The antibody covers a mostly helical surface on an outer membrane efflux protein from Methylacidiphilum kamchatkense. Two helices and their connecting turn present exposed aromatic side chains among arginines, glutamates and a lysine. Every structure and effect here is computed, and none is measured.

Target sequence: MENNGKIKAQKALEDIAQVKVTQLKVDIPAELRELYQQLKRSKESFAFQENAVNDAEKGFYQARRLFESGETNWVQAVLARQALLKAKIGYAEAKYNYNAALARLEYAVGGQLPRD

Starting Fv: VH: EVQLVESGAEVKKPGASVKVSCKASGYTFTDDHIHWVRQAPGQRLEWMGWINPDNGNAKYSQKFQDRVTITRDTSASTAYMELSSLRSEDTAIYYCARGIDEKEVPESFYFFLVLAYWGQGTLVTVSS VL: QSALTQPASVSGSPGQSITISCTGTSSEDGNLNFVSWFQQHPGKAPKLMLYDGSKRPSGVSSRFSGSKSGNTASLTISGLQAEDEADYYCSSLAYNNQLVFGGGTKLTVL

The two are predicted to dock like this:
């Protein structure tokens, strides 16, 4: 009679542990999928903003050359500089978002992931 | 170090021309514009124009555009200002000047307009 | 043409702060653009003290500061010293790319 009680108590504890493990398995994959999608979207935004900065830098350099040659007034150079500043702000935000998304995913999997 | 050394004082009669030189050293001459600015006795500074020594293009003050010619000789690292049809009111000290170093004003388009370096000045006296 | 107005003279005592104004006319610019300030001692070439309204080139004392409000730029010299006695000029860039100077202000240190 005492052995039957201990066996049933042990089995009940094992059943409870199995339910907890199953719930963690379901929750972790869903969270990891969402973190991975956030990382993917942020990586795409970061690449887009990097190209936008490069384009704005070329535009500013060209506007500055025209101004330095005397072909344009300073207004066009101001506008090109403002466009470059706006692009650099967007790039800095996209870079932060990408690194943050990568760090969240690394924490969730208990290790580091390749950066870039 | 950046230096601008101008030619010596000149005495001219009305109707003549004067050509002042400005020899640059301590930097790559073709990288920065040279400006000419004059100052009559007791008067304000007056901008006369600039030259881009890389391509030889010059821009002139509206006041002087009919009488001033700004040129350069890249092999001599020298800019020139020639003022024609001289009058007594052209008696002044003539300065050459160069803009601030681009690296001090990153992402600027106006660094060449910030007159950080000046020649010693050339006195031109116009008297009859 | 000169479109910049400065007071003809200002004075102060050692250790005081003084301010020199530079006002543009309303016709062509509406506002001062890319303002520079120059110090000129007798018999010497001008020296750049400030550019773009308030920025100091390397080697200029922090006692020199600048500001701009509307169509008036200001040069402020704090802790006035005897060697600050000089003529001071402002400059700006007009919309037609003409560089324009103010009439100059004689600073006397008493």
């Amino acid at each position: 009679m005492e052995n039957n009680g201990k066996i049933k108590a042990q089995k009940a504890l094992e059943d409870i542990a199995q339910v907890k493990v199953t719930q963690l398995k379901v929750d972790i994959p869903a969270e990891l999928r969402e973190l991975y999608q956030q990382l993917k979207r942020s990586k795409e935004s970061f690449a887009f903003q990097e190209n936008a900065v490069n384009d704005a830098e070329k535009g500013f350099y060209q506007a500055r050359r025209l101004f330095e040659s005397g072909e344009t007034n300073w207004v066009q150079a101001v506008l090109a500089r403002q466009a470059l500043l706006k692009a650099k702000i967007g790039y800095a935000e996209a870079k932060y978002n990408y690194n943050a998304a990568l760090a969240r995913l690394e924490y969730a999997v208990g290790g580091q992931l390749p950066r870039d | 170090e950046v230096q601008l050394v101008e030619s010596g004082a000149e005495v001219k009669k009305p109707g003549a021309s004067v050509k002042v030189s400005c020899k640059a050293s301590g930097y790559t001459f073709t990288d920065d514009h040279i400006h000419w600015v004059r100052q009559a006795p007791g008067q304000r500074l007056e901008w006369m124009g600039w030259i881009n020594p890389d391509n030889g293009n010059a821009k002139y003050s509206q006041k002087f555009q009919d009488r001033v010619t700004i040129t350069r000789d890249t092999s001599a690292s020298t800019a020139y200002m020639e003022l024609s049809s001289l009058r007594s009111e052209d008696t002044a000290i003539y300065y050459c000047a160069r803009g601030i170093d681009e690296k001090e004003v990153p992402e600027s388009f106006y660094f060449f307009l910030v007159l950080a370096y000046w020649g010693q000045g050339t006195l031109v006296t116009v008297s009859s | 043409q000169s479109a910049l107005t400065q007071p003809a003279s200002v004075s102060g005592s050692p250790g005081q702060s003084i301010t020199i104004s530079c006002t543009g006319t309303s016709s062509e610019d509406g506002n001062l653009n890319f303002v520079s300030w120059f110090q000129q001692h007798p018999g010497k070439a001008p020296k750049l003290m400030l550019y773009d309204g308030s920025k100091r080139p390397s080697g200029v004392s922090s006692r020199f500061s600048g500001s701009k409000s509307g169509n008036t730029a200001s040069l402020t010299i704090s802790g006035l010293q005897a060697e600050d006695e000089a003529d001071y000029y402002c400059s700006s860039l007009a919309y037609n790319n003409q560089l324009v100077f103010g009439g100059g202000t004689k600073l006397t240190v008493l």

Numbering runs sequentially along each chain. Initially, CDR-H3 lies against target F60, R64, F67 and E68, while the light chain gathers around target W74. Each mutant is compared with the template, the best design so far.

## Mutant 1

With heavy-chain N55S and light-chain N33G and F34H, predicted affinity sinks far below the template's. In CDR-L1, N33 and F34 both pack against target W74, whereas N55 in CDR-H2 only grazes target S69. The mutant cannot be placed reliably, but stripping cover from the tryptophan is a plausible cost.

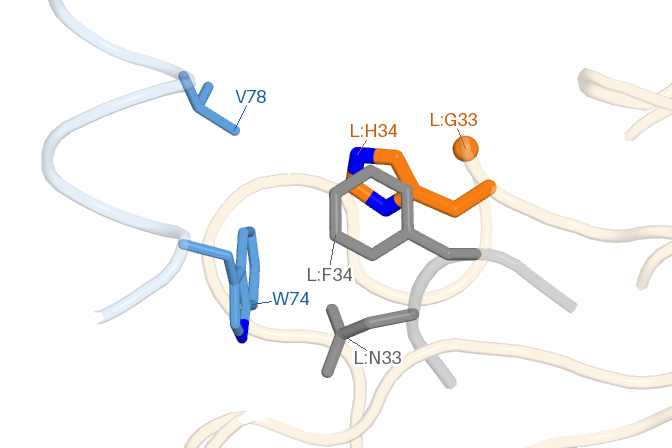
Light-chain N33G and F34H beside target W74 and V78, with old side chains gray, new ones orange and target residues blue. Here and below, any dashes link polar atoms that lie close in one sampled model; only those that persist from model to model count as bonds in the text.

## Mutant 2

My read on light-chain Y95S is a probable loss in affinity. The CDR-L3 tyrosine rests on target W74 and V75, while serine just brushes target N73 and W74, presumably too small to replace the ring.

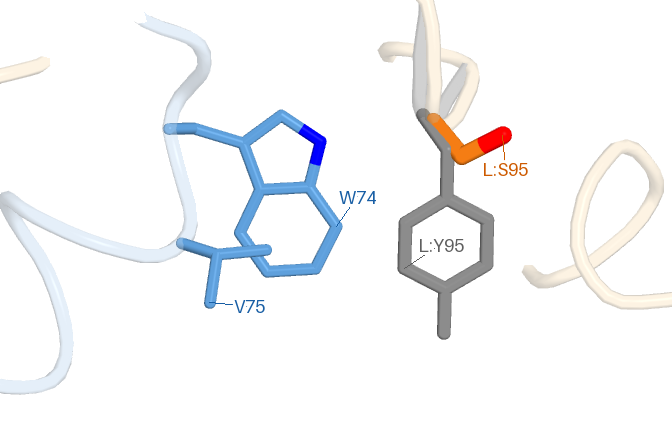
Light-chain Y95S with target W74 and V75.

## Mutant 3

In brief, heavy-chain Y110F with light-chain N97S is predicted to be much worse. Y110 in CDR-H3 hardly reaches target R81, but N97 in CDR-L3 hydrogen-bonds to the backbone of target T72 and W74. With no dependable model, I cannot apportion the loss.

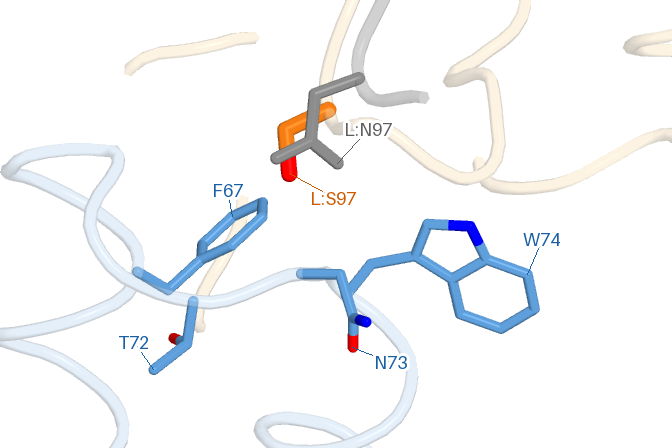
Light-chain N97S with target F67, T72, N73 and W74.

## Mutant 4

Binding under heavy-chain F109V and light-chain Y95S is predicted to be impaired. F109 in CDR-H3 fills a patch formed by target F60, R64, F67, A77, V78 and R81. The new pose is uncertain, and since Y95S already loses alone, the valine need not be responsible.

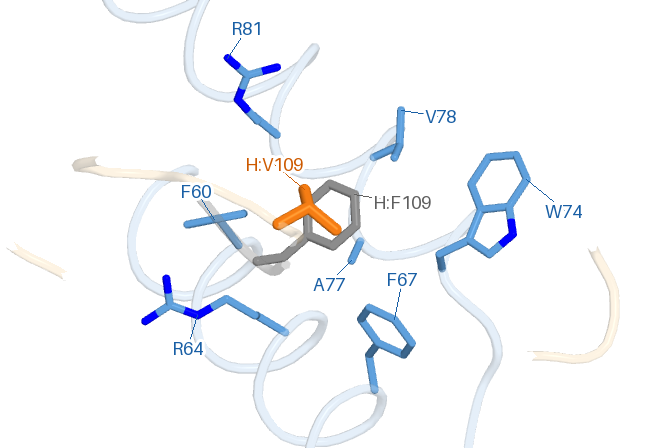
Heavy-chain F109V among target F60, R64, F67, A77, V78 and R81.

## Mutant 5

Heavy-chain F109V, Y110W and F112M probably drop affinity far below the template's. F112 normally lies against target F67 and E68. Reshaping these neighboring CDR-H3 side chains together may spoil the loop's fit, though no trustworthy pose shows how.

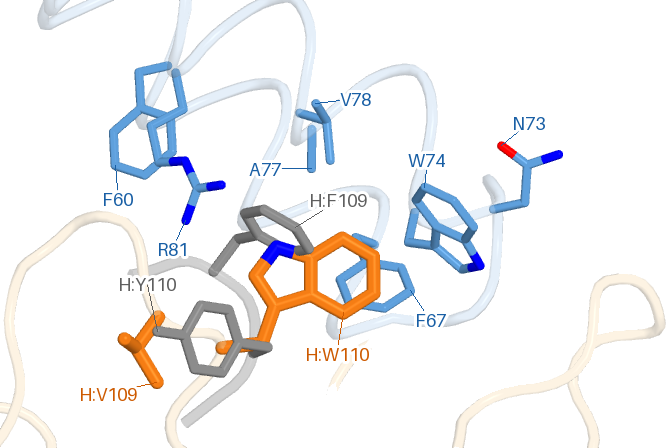
Heavy-chain F109V and Y110W, overlaid on the earlier pose, near target F67, W74 and R81.

## Mutant 6

I read heavy-chain E107Y, F109V and F111Y as a probable gain in affinity. Position 107 trades a salt bridge with target K88 for packing on target E57, F60, Y61 and L84, plus a hydrogen bond to E57. V109 keeps target F67, A77, V78 and R81, giving up F60 and R64. Y111 packs on target R64 and E68 and hydrogen-bonds to E68.

The tyrosines thus seem to cover what valine vacates, their hydroxyls suiting the acidic surroundings, although no substitution earns the credit alone. Despite lost contacts from light-chain A94 and Y95, this becomes the template.

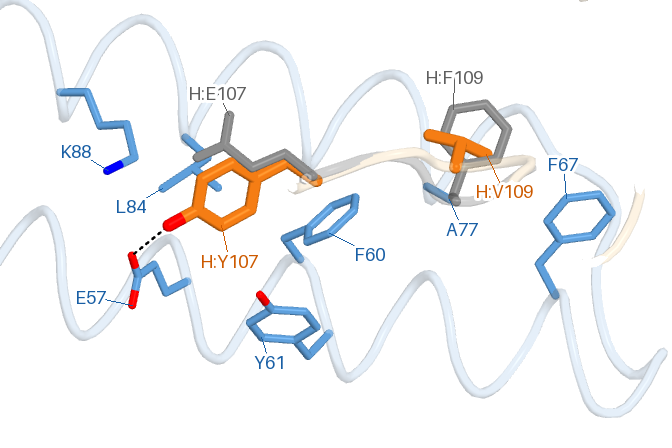
Heavy-chain E107Y and F109V with target E57, F60, Y61, F67 and L84.

## Mutant 7

In a word, the prediction for light-chain L32S with N97S is better. Position 32 in CDR-L1 makes no lasting contact either way. S97 stays on target F67 but releases T72 and N73. Elsewhere, heavy-chain N52 and N55 gain hydrogen bonds to the backbone of target E68 and S69, and light-chain E28 gains one to target W74, while some packing disappears. These shifts do not clearly explain the gain. Both substitutions carry forward.

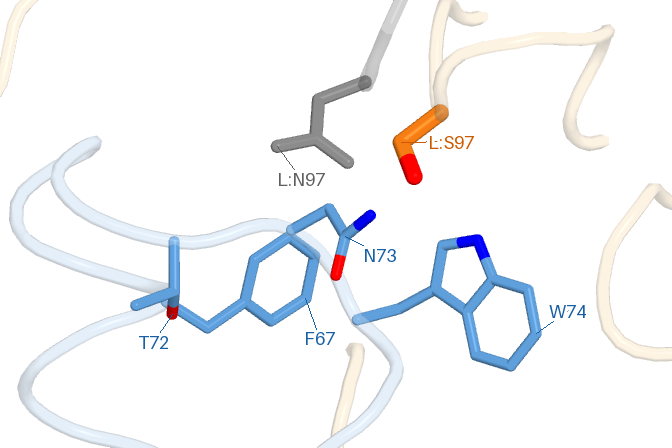
Light-chain N97S beside target F67, T72, N73 and W74.

## Mutant 8

Heavy-chain N52S, Y107R and Y111D are expected to impair binding severely. They replace the CDR-H2 asparagine bonded to target E68 and both new tyrosines. No convincing pose emerges, but arginine would sit near target R81 and K88, and aspartate beside target E68, so like charges may repel.

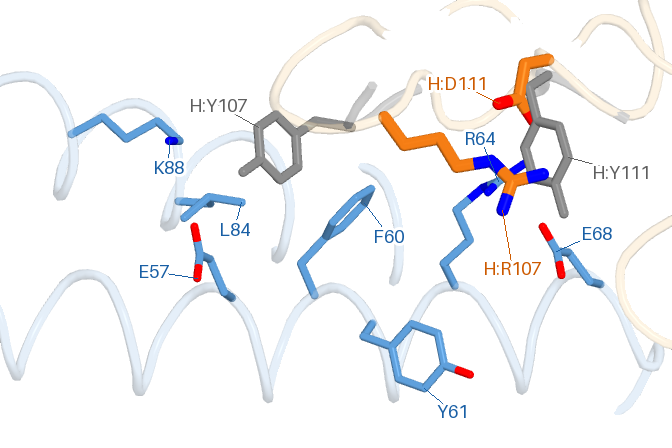
Heavy-chain Y107R and Y111D with target E57, F60, R64, E68 and K88.

## Mutant 9

The light-chain N33E mutant's affinity probably rises above the template's. By now N33 has no stable partner, whereas glutamate forms a salt bridge with target R81, the likely source of the gain. CDR-H2 loses backbone hydrogen bonds, but heavy-chain W50 and L113 regain packing, and light-chain N31 settles on target W74. This is the new template.

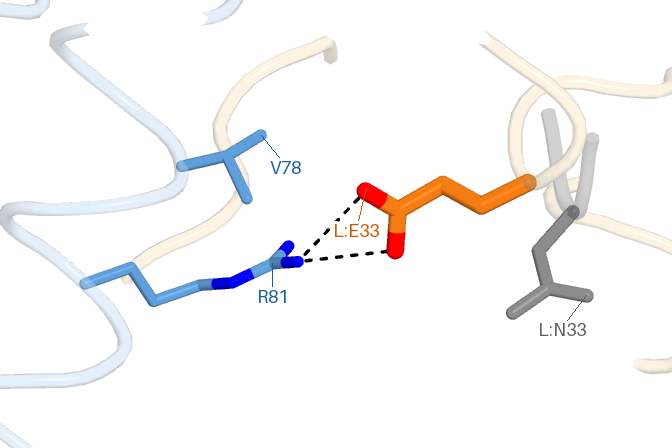
Light-chain N33E near target V78 and R81, with the old binder overlaid on the new pose.

## Mutant 10

My read on heavy-chain S108R is a large predicted loss. This CDR-H3 serine hydrogen-bonds through its backbone to target R64. Arginine could in principle do the same, so I suspect its bulk or its charge near target R64 and R81, though the pose is unresolved.

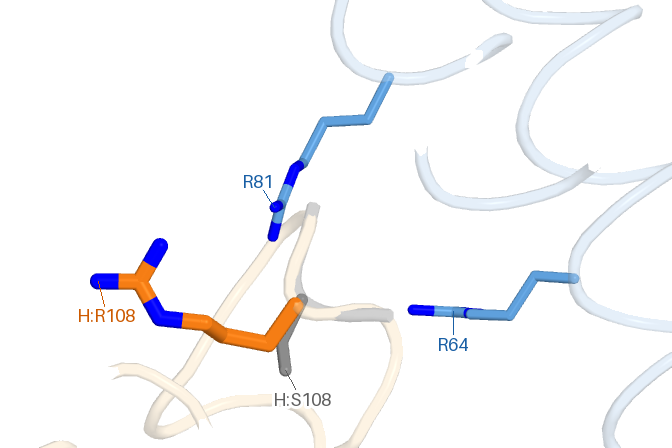
Heavy-chain S108R with target R64 and R81.

## Mutant 11

I would sum up heavy-chain N52A, S108I and F112Y as probably much worse. N52 now only skims target E68. Isoleucine may crowd position 108, and tyrosine adds a hydroxyl where F112 meets target F67 and E68. Without a reliable model, either could matter.

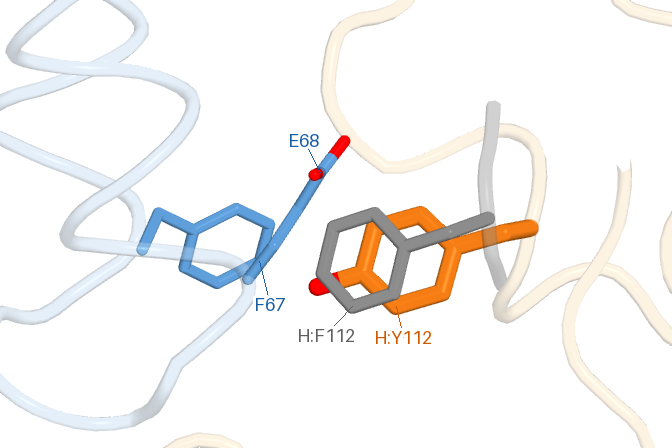
Heavy-chain F112Y with target F67 and E68.

## Mutant 12

Modelled binding under heavy-chain Y111L and light-chain G30L is badly impaired. L111 keeps neither the packing on target R64 and E68 nor the hydrogen bond, and L30 in CDR-L1 loses glycine's faint touch on target W74. Heavy-chain E102 also loses its salt bridge with target R64, suggesting that the tyrosine helps position that arginine. Added packing elsewhere apparently cannot compensate.

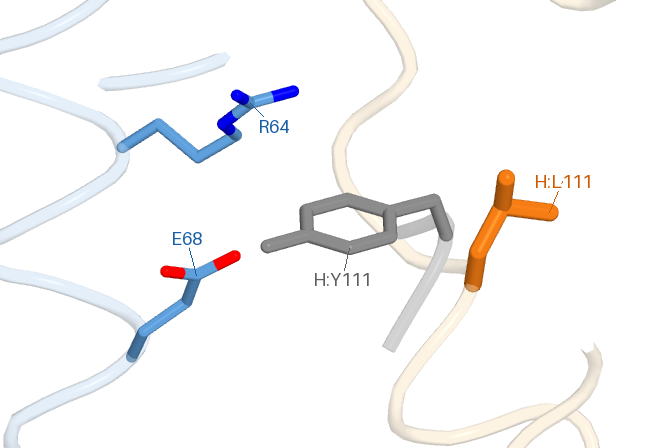
Heavy-chain Y111L with target R64 and E68.

## Mutant 13

With heavy-chain Y110N and Y111F and light-chain N31T, affinity probably falls far below the template's. Y110 now packs on target F67 and W74, and N31 on W74. The mutant has no credible pose, but it removes a ring from that aromatic patch and the hydroxyl that bonds to target E68.

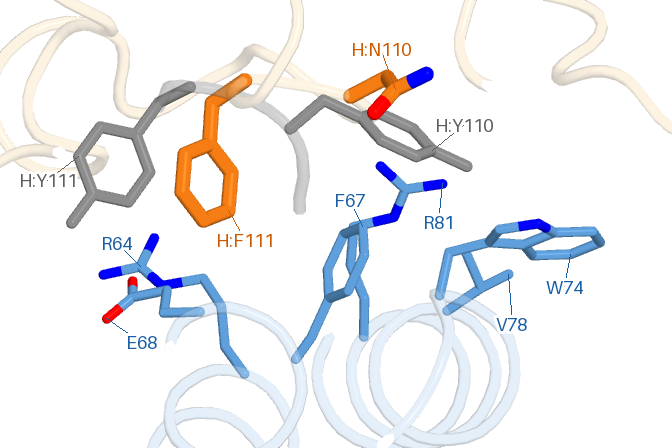
Heavy-chain Y110N and Y111F, overlaid on the earlier pose, near target R64, F67, E68 and W74.

## Mutant 14

I read heavy-chain V109I with Y111H as a large loss in predicted affinity. Isoleucine keeps valine's partners, while histidine retains target R64 but loses E68. Heavy-chain E102 and Y107 also lose packing on target R64 and E57, respectively. The shorter ring at 111 is my main suspect, though it is not tested alone.

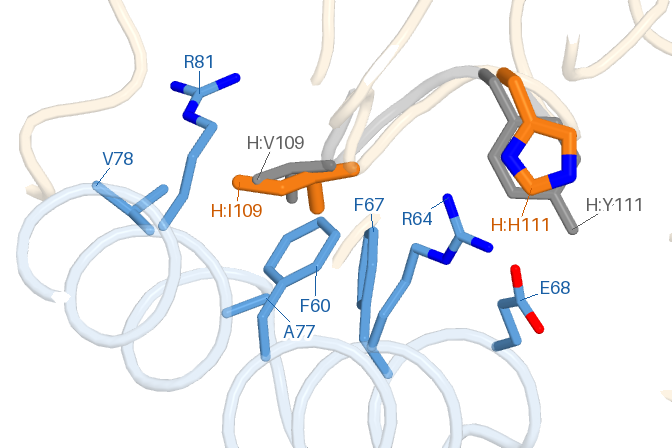
Heavy-chain V109I and Y111H with target R64, F67, E68, V78 and R81.

## What the surface asks for

The best design is mutant 9, carrying heavy-chain E107Y, F109V and F111Y and light-chain L32S, N33E and N97S. It is predicted to bind far better than the starting antibody, with moderate confidence in the modelled interface.

Final Fv: VH: EVQLVESGAEVKKPGASVKVSCKASGYTFTDDHIHWVRQAPGQRLEWMGWINPDNGNAKYSQKFQDRVTITRDTSASTAYMELSSLRSEDTAIYYCARGIDEKEVPYSVYYFLVLAYWGQGTLVTVSS VL: QSALTQPASVSGSPGQSITISCTGTSSEDGNSEFVSWFQQHPGKAPKLMLYDGSKRPSGVSSRFSGSKSGNTASLTISGLQAEDEADYYCSSLAYNSQLVFGGGTKLTVL

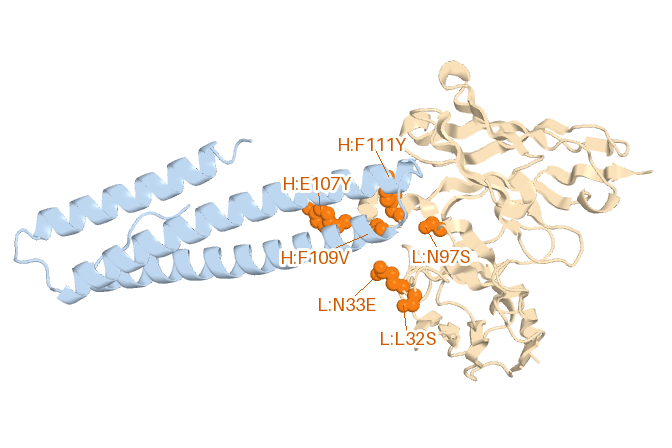
The final complex, with the target pale blue, the binder pale orange and the changed side chains as orange spheres.

The predictions favor a largely aromatic CDR-H3. On the heavy chain, that means tyrosines at 107 and 111 reaching target E57 and E68, a compact valine at 109 alongside them, and rings at 110 and 112 against target F67. Acidic side chains suit the target's arginines, with heavy-chain E102 facing R64 and light-chain E33 facing R81. Target W74 appears to need cover from the light-chain loops.

The predictions disfavor arginine at heavy-chain 108, where serine fits, and, in the starting design, serine in place of light-chain Y95. Every mutant replacing heavy-chain Y111 also fares much worse, though always with other substitutions present.